An antibody Fv against a bacterial dihydroneopterin aldolase/epimerase domain-containing protein

Target sequence: MEYLRLKGISRRVHIGLGSEKLKRVRIVVDVEMGVDAGEIGKTDDLSKGIDYRELHKEIFEEMDGEYTTIEALGYHIFQRIKDKFSPQHLSVIVKKPYPPLEGEVESAEVEFRL

Starting Fv sequence: VH: QVQLQESGAEVMKPGASVKISCKATGYPLTDYTMEWVKQRPGHGLEWIGEIYPLTDSIYYNEKFKGKATFTADTSSNTAYMQLSSLTSEDSAVYYCARFSRRSSYWGQGTTLTVSS VL: DIELTQSPATLSVTPGDSVSLSCRASQSVVSFLHWYQQKSHESPRLLIKYATELASGIPSRFSGSGSGTDFTLSINSVETEDFGMYFCQQYKGHPYTFGGGTKLEIK

Predicted structure:
Amino acid sequence: MEYLRLKGISRRVHIGLGSEKLKRVRIVVDVEMGVDAGEIGKTDDLSKGIDYRELHKEIFEEMDGEYTTIEALGYHIFQRIKDKFSPQHLSVIVKKPYPPLEGEVESAEVEFRL
Amino acid sequence: QVQLQESGAEVMKPGASVKISCKATGYPLTDYTMEWVKQRPGHGLEWIGEIYPLTDSIYYNEKFKGKATFTADTSSNTAYMQLSSLTSEDSAVYYCARFSRRSSYWGQGTTLTVSS
Amino acid sequence: DIELTQSPATLSVTPGDSVSLSCRASQSVVSFLHWYQQKSHESPRLLIKYATELASGIPSRFSGSGSGTDFTLSINSVETEDFGMYFCQQYKGHPYTFGGGTKLEIK
Repeated sequence: MEYLRLKGISRRVHIGLGSEKLKRVRIVVDVEMGVDAGEIGKTDDLSKGIDYRELHKEIFEEMDGEYTTIEALGYHIFQRIKDKFSPQHLSVIVKKPYPPLEGEVESAEVEFRL
Repeated sequence: QVQLQESGAEVMKPGASVKISCKATGYPLTDYTMEWVKQRPGHGLEWIGEIYPLTDSIYYNEKFKGKATFTADTSSNTAYMQLSSLTSEDSAVYYCARFSRRSSYWGQGTTLTVSS
Repeated sequence: DIELTQSPATLSVTPGDSVSLSCRASQSVVSFLHWYQQKSHESPRLLIKYATELASGIPSRFSGSGSGTDFTLSINSVETEDFGMYFCQQYKGHPYTFGGGTKLEIK
């Protein structure tokens, strides 16, 4: 089994309640899928596997929605990928960089695993 | 508000090429897939393919490989489809569209007539 | 390719009737299916998104149901403005495909 990774997918997303939904928050998404690359590796035929550009498209489209929490965003990204690509293994990490916490915190993250 | 404005109707001779434009307003063309669809009377709607300008990803329906070529000019926020080696079978209404799980936007359609 | 088969091809009704339109996929599209209305000389109009969700600005007399391979568009109490063509469209996998359509016409 081979793993396809997209890291650092960044977009401003409508996250939060009330006045927070008037502003977009920068969110970063990392995705890792376990795939059977035997078909692509044997044939050099992209149509025989998962195109990372299609994966990026699906993630970007889900980030266009409105969510109260990064957990909700992550859940919907995770379900969308499961439904569209049927991966054998999946990890979706949703990151909020430099959250408003005491000290210098690099990110607040939530991960969904298959 | 999202709008897709296509170029006007075209009348072409067999063997020619034509380029149909689709100008997007209300959103950045780079961030969304643009779809192209053919509609002929009695043949329904046929998906020609799509372009995702952000990653330069292009997919053609096998039926249209060699017939259609997609490009996008992000500075003018305009997508293009070129149809080559025109025949009478290419006479149709052509739509550009942006559709996803959440929404669907369509151009007004471009009527192409190919006649000798 | 995923084939979408719509039935019936034509449905003749009187305003006020309730109707159901069928779309059947040759393989599962999960819920990656839209329903459109198209009137003469117009672009398709989204009615139902993601198999069951009512699109923005669409009257509540329209509803969608189903998942996998069998999908239904229902119109409760047809109005005169509802006559026209109805298409289903799948976007689960390339090439994306459309059903052949159902014509809804006045009896």

The site was largely helical. On the target, Arg53, Glu54, His56, Lys57 and Phe60 led into an acidic stretch of Glu61, Glu62 and Asp64, while Arg80, Asp83 and Lys84 formed another helical patch. Arg11 contributed from a strand, and residues such as Asp51, Gly65 and Tyr67 from loops.

Binder residues are marked HC for the heavy chain or LC for the light chain, with numbering sequential along each. Every mutant was made from, and compared with, the best design so far, called the reference. All structures and binding outcomes were computed, and none was measured.

The first replacement was LC V30A, in CDR-L1, and predicted binding held about level. Alanine rested against target Asp83 as valine had, although LC Lys92 lost its hydrogen bond to the backbone of target Lys84. Valine's extra bulk apparently added little. The starting design remained the reference.

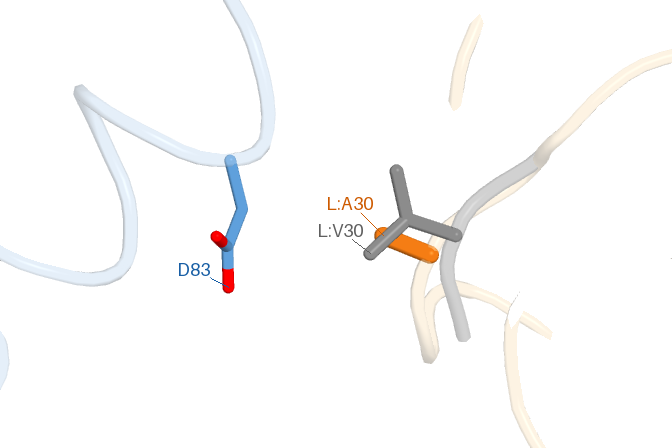
LC V30A is shown beside target Asp83, with the old side chain gray, the new one orange and the target blue. The close-ups each come from a single predicted structure, whose polar contacts are dashed; the text counts only contacts that most of the models share.

Swapping in HC R102I, in CDR-H3, left a weaker predicted binder. Arginine had formed a salt bridge with target Glu62, lain against Gly65 and hydrogen-bonded to Tyr67. The mutant could not be placed reliably, but isoleucine offers neither a charge nor a side-chain hydrogen bond donor, a likely handicap beside this acidic stretch.

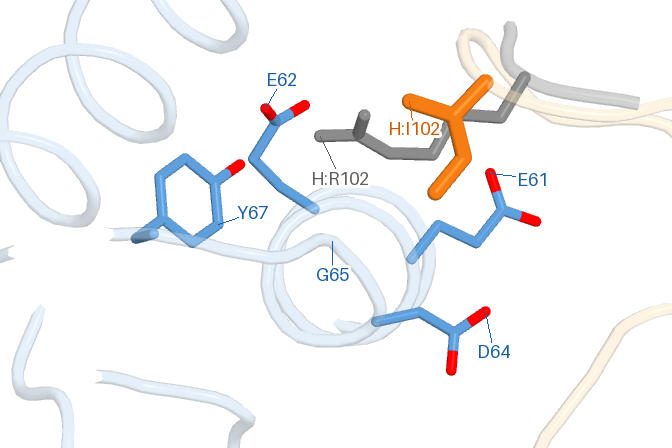
HC R102I is shown with target Glu61, Glu62, Asp64, Gly65 and Tyr67.

The mutant with HC Y32N in CDR-H1 and HC Y52E in CDR-H2 was expected to bind far less avidly than the reference. HC Tyr32 had hydrogen-bonded to target Arg11 and Asp64, while HC Tyr52 had hydrogen-bonded to target His56 and leaned on both His56 and Lys57. No dependable pose emerged, and with both rings removed together, neither replacement could take the blame alone.

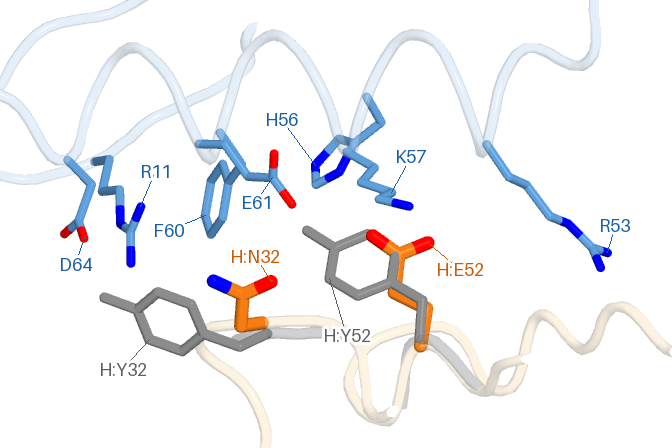
HC Y32N and HC Y52E are laid onto the earlier design's pose, near target Arg11, His56, Lys57 and Asp64.

When the binder took on HC Y52R and, in CDR-H3, HC S100L, the computed result was a large loss of binding, with no trustworthy pose. Arginine would put a positive charge where tyrosine had met target His56 and Lys57. HC Ser100 had only grazed target Glu61, and leucine might crowd that polar spot. Either change could have been responsible.

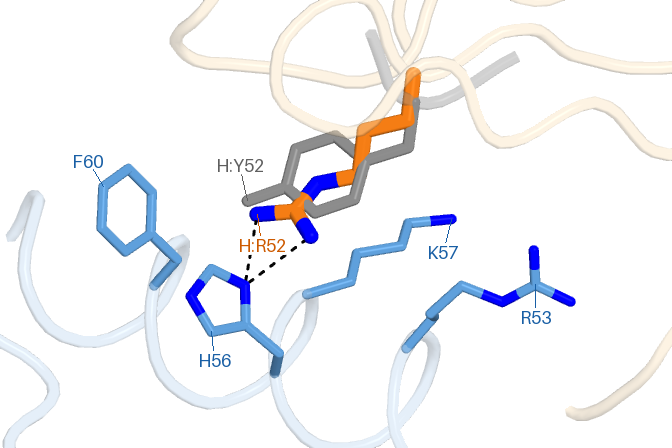
HC Y52R is shown with target Arg53, His56, Lys57 and Phe60.

Predicted binding after LC F32D, in CDR-L1, was far weaker. Phenylalanine had lain against target Asp83 and Lys84, a reminder that charged residues also offer carbon surface to a ring. The mutant's placement was uncertain, but aspartate presumably gave up this packing while bringing a like charge toward target Asp83.

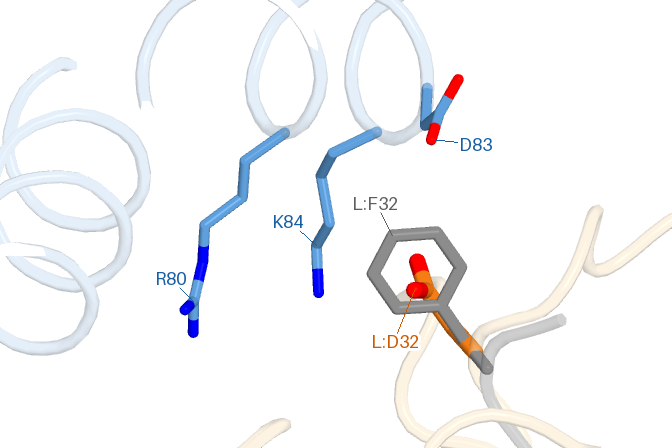
LC F32D is shown with target Arg80, Asp83 and Lys84.

Next came HC R101K, in CDR-H3, and predicted binding improved. Arginine had sat close to the like charge of target Arg80. Lysine stayed near Arg80 but packed against it and formed a salt bridge with target Glu62. In this background, finding an acidic partner plausibly offset the repulsion. This mutant became the reference.

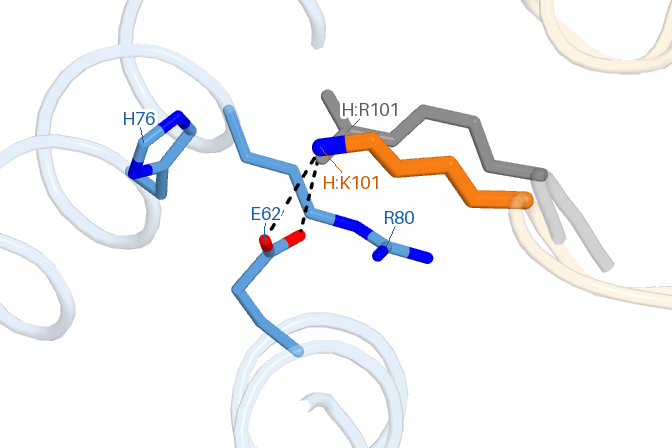
HC R101K is shown with target Glu62, His76 and Arg80.

Swapping in HC T55L, in CDR-H2, gave a stronger predicted binder. Threonine had packed against target Arg53, whereas leucine reached both Arg53 and His56. The longer nonpolar side chain probably covered more of the helix, outweighing the loss of a backbone hydrogen bond between LC Lys92 and target Lys84. The replacement was carried forward.

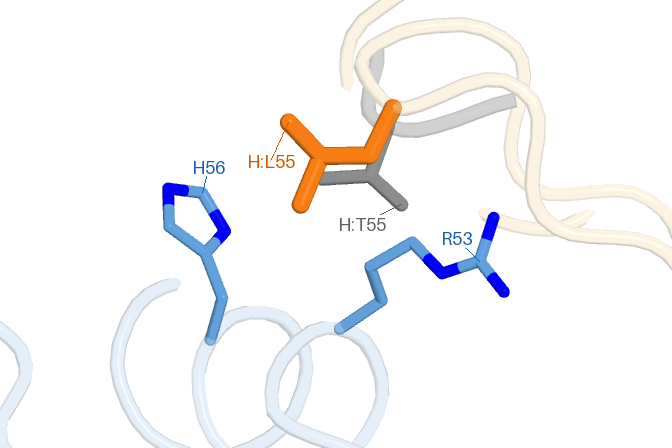
HC T55L is shown with target Arg53 and His56.

The mutant with HC S57I, in CDR-H2, and LC V30I was predicted to bind far less avidly than the reference. HC Ser57 had touched target Arg53, and LC Val30 target Asp83. Isoleucine is larger than either and branches close to the backbone, so crowding was possible, but without a reliable pose the cause remained open.

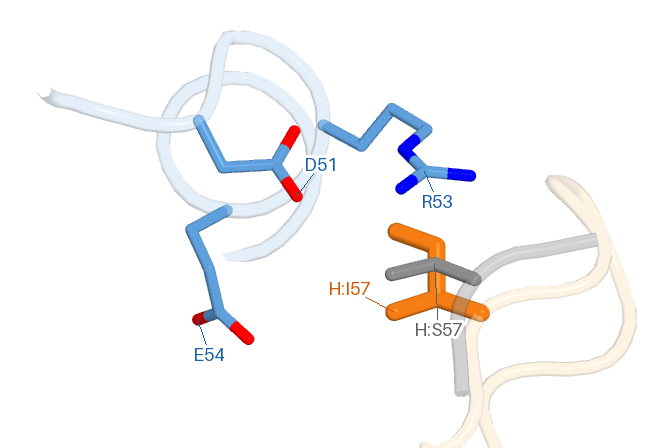
HC S57I is shown with target Asp51, Arg53 and Glu54.

When the binder took on HC Y32E, the modelled result was a loss of binding. Tyrosine had hydrogen-bonded to the oppositely charged target residues Arg11 and Asp64. Glutamate made a salt bridge with the former but put a like charge beside the latter, which may have cancelled the benefit. Elsewhere, LC Tyr50 gained a hydrogen bond to target Asp83, while HC Lys101 lost its salt bridge with target Glu62.

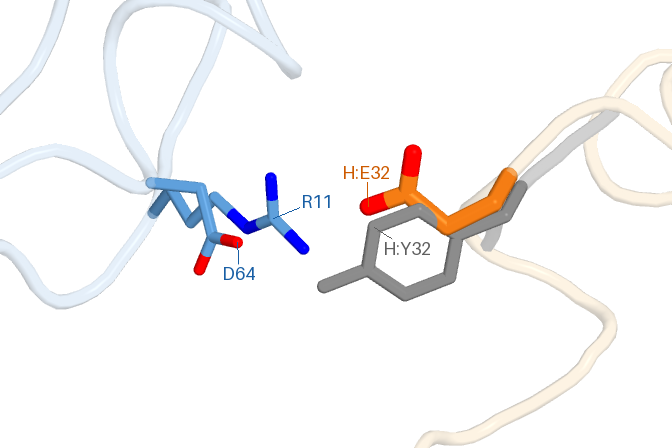
HC Y32E is shown with target Arg11 and Asp64.

Computed binding after HC D31S, in CDR-H1, and LC F32G was far weaker. Serine only brushed target Arg11 and Phe60, as aspartate had in the reference. Glycine, however, kept no stable contact where phenylalanine had met target Asp83 and Lys84. HC Arg102 also lost its bonds to target Glu62 and Tyr67, although HC Arg98 gained a salt bridge with target Asp64. Given LC F32D, the missing ring seemed the likelier cause, but this pair did not isolate it.

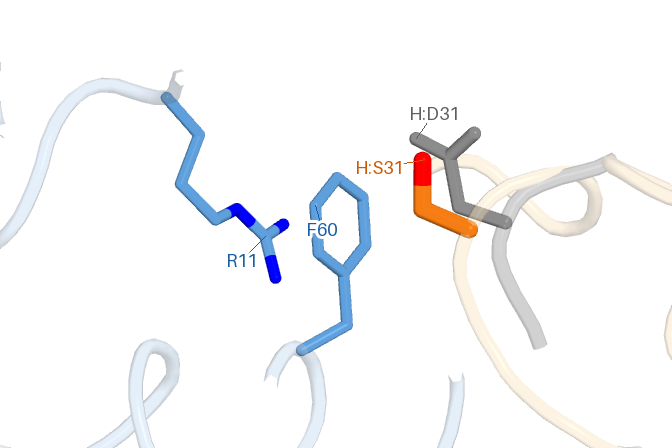
HC D31S is shown with target Arg11 and Phe60.

The next replacement was HC L55E, and predicted binding worsened greatly. Glutamate still touched target Arg53 but formed no salt bridge with it, and leucine's contact with target His56 disappeared. The backbone hydrogen bond between LC Lys92 and target Lys84 returned. Since leucine had also outperformed threonine, this position appeared to reward nonpolar coverage more than a complementary charge.

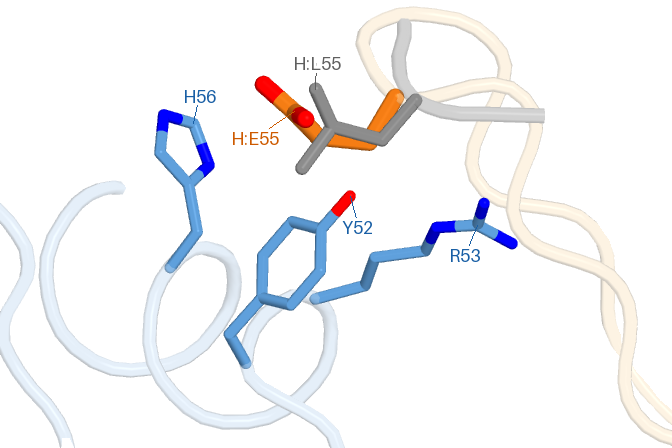
HC L55E is shown with the target's Tyr52, Arg53 and His56.

Swapping in HC S57L together with LC Y91N, in CDR-L3, produced a stronger predicted binder. Leucine extended serine's contact with target Arg53 to include Glu54. Asparagine preserved tyrosine's backbone hydrogen bond to target Lys84.

The surroundings shifted too. HC Tyr59 moved its hydrogen bond from target Asp51 to Glu54, HC Tyr32 settled against target Arg11, and HC Arg98 formed a salt bridge with target Asp64. HC Glu50 no longer sat near the like charge of target Glu54, while HC Thr33 lost its packing against target Lys57. The gain could not be assigned to either replacement alone, and both entered the reference.

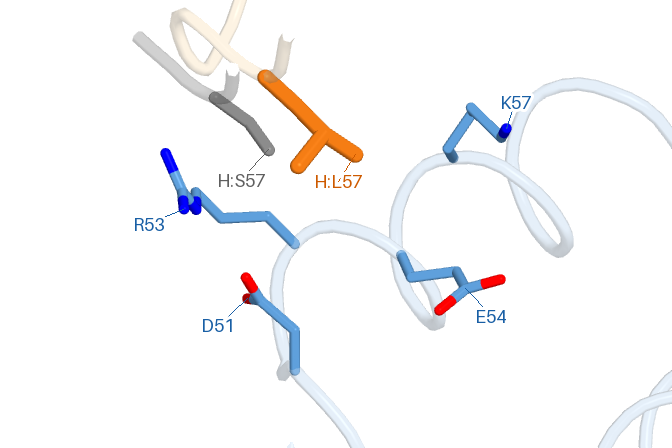
HC S57L is shown with target Asp51, Arg53, Glu54 and Lys57.

The mutant with HC S100Y was expected to bind less avidly than the reference. Serine had scarcely reached target Glu61 and Asp64, whereas tyrosine pressed against Glu61. Hydrogen bonds appeared from HC Arg102 to target His14 and from LC Tyr96 to target Lys57. However, backbone hydrogen bonds were lost between HC Lys101 and target Glu61 and between LC Lys92 and target Asp83. The added bulk may have disturbed the seating of the loops.

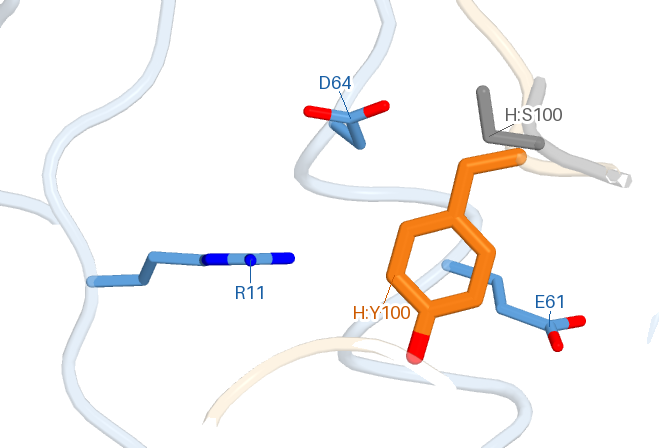
HC S100Y is shown with target Arg11, Glu61 and Asp64.

When the binder took on HC Y52H and LC F32V, the predicted result was a large loss of binding. Histidine stayed against target Lys57 but lacked tyrosine's hydrogen bond to His56. Valine reached only target Asp83, where phenylalanine had spanned Arg80, Asp83 and Lys84. Although some contacts formed elsewhere, HC Leu54 lost its packing against target Phe60, and HC Leu55 against target Arg53. Both smaller side chains may have contributed.

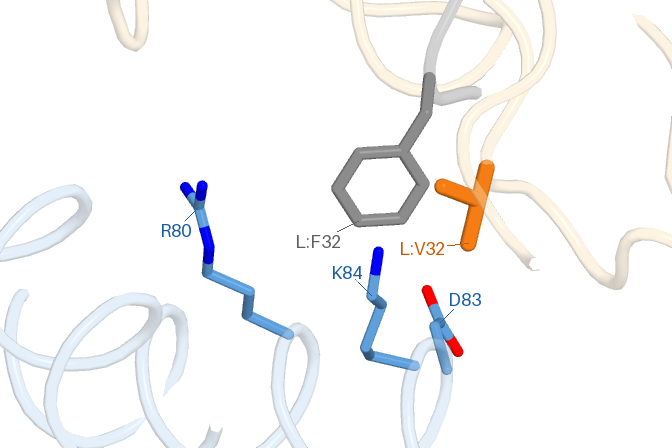
LC F32V is shown with target Arg80, Asp83 and Lys84.

Modelled binding after HC Y32N and LC N91D was about the same, and the reference stood. Aspartate kept the backbone hydrogen bond to target Lys84. Asparagine gave up tyrosine's hydrogen bonds and only skimmed target Arg11, Glu61 and Asp64, and HC Lys101 lost its hold on target Glu61. In possible compensation, HC Asp31 formed a salt bridge with target Arg11 and HC Thr33 returned to target Lys57. This tolerance cast suspicion on HC Y52E in the earlier pairing with HC Y32N, although the backgrounds differed.

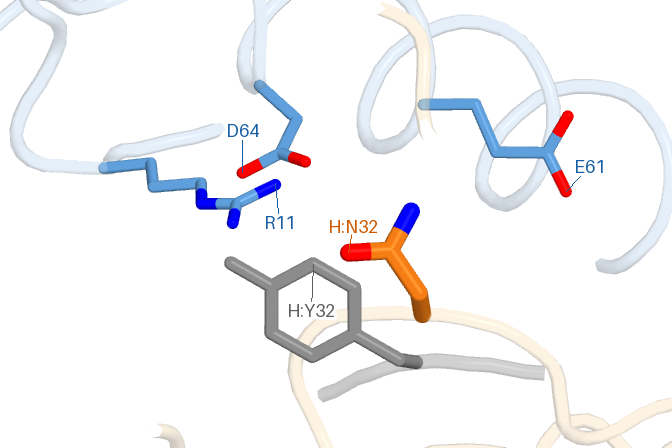
HC Y32N is shown with target Arg11, Glu61 and Asp64.

Then came the reversion HC K101R, and predicted binding held roughly steady. Like lysine, arginine made a backbone hydrogen bond to target Glu61 and a salt bridge with Glu62, and remained near Arg80, though it lacked lysine's packing against Glu61. Lysine's earlier advantage thus seemed to depend on context, since either residue could now reach target Glu62. Lysine was retained.

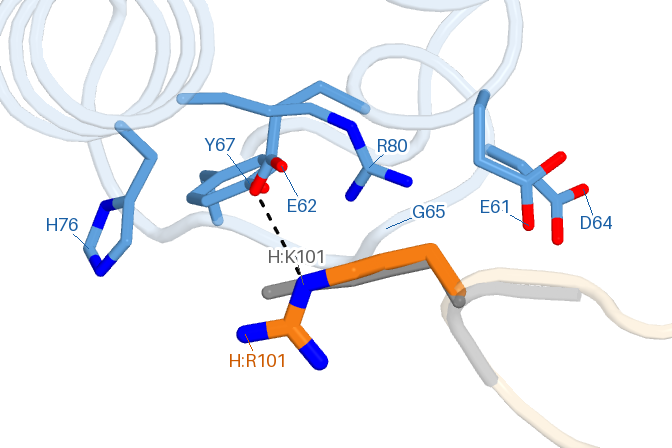
HC K101R is shown with target Glu61, Glu62, Asp64, Gly65 and Arg80.

The best design carried HC T55L, HC S57L, HC R101K and LC Y91N. It was predicted to bind far better than the start, and its interface was modelled with confidence.

Final Fv sequence: VH: QVQLQESGAEVMKPGASVKISCKATGYPLTDYTMEWVKQRPGHGLEWIGEIYPLLDLIYYNEKFKGKATFTADTSSNTAYMQLSSLTSEDSAVYYCARFSKRSSYWGQGTTLTVSS VL: DIELTQSPATLSVTPGDSVSLSCRASQSVVSFLHWYQQKSHESPRLLIKYATELASGIPSRFSGSGSGTDFTLSINSVETEDFGMYFCQQNKGHPYTFGGGTKLEIK

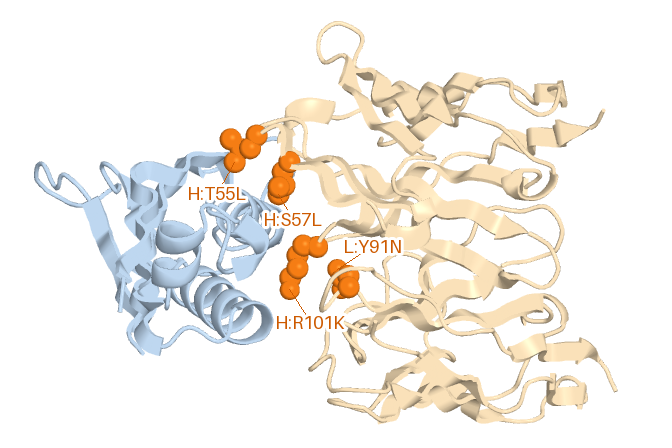
The whole final complex is shown with the target pale blue, the binder pale orange and the side chains that differ from the start as orange spheres.

Overall, the predictions favored nonpolar coverage of the target helix from Arg53 to Phe60, supplied by HC Leu54, Leu55 and Leu57, with the clearest evidence for Leu55. They favored keeping HC Tyr52 at target His56 and Lys57, although it was never replaced alone, and the ring of LC Phe32 across target Arg80, Asp83 and Lys84. The acidic stretch around target Glu62 and Asp64 suited positive side chains, with lysine or arginine at HC 101 and arginine at HC 102. A neutral polar residue suited HC 32, between target Arg11 and Asp64, while LC 91 kept its backbone hydrogen bond with varied side chains.

The predictions disfavored acidic residues at HC 32, HC 55 and LC 32, bulk at HC 100, isoleucine at HC 102, and paired isoleucines at HC 57 and LC 30. Even on this highly charged site, a nearby opposite charge was a poor reason to give up a well-packed ring or leucine.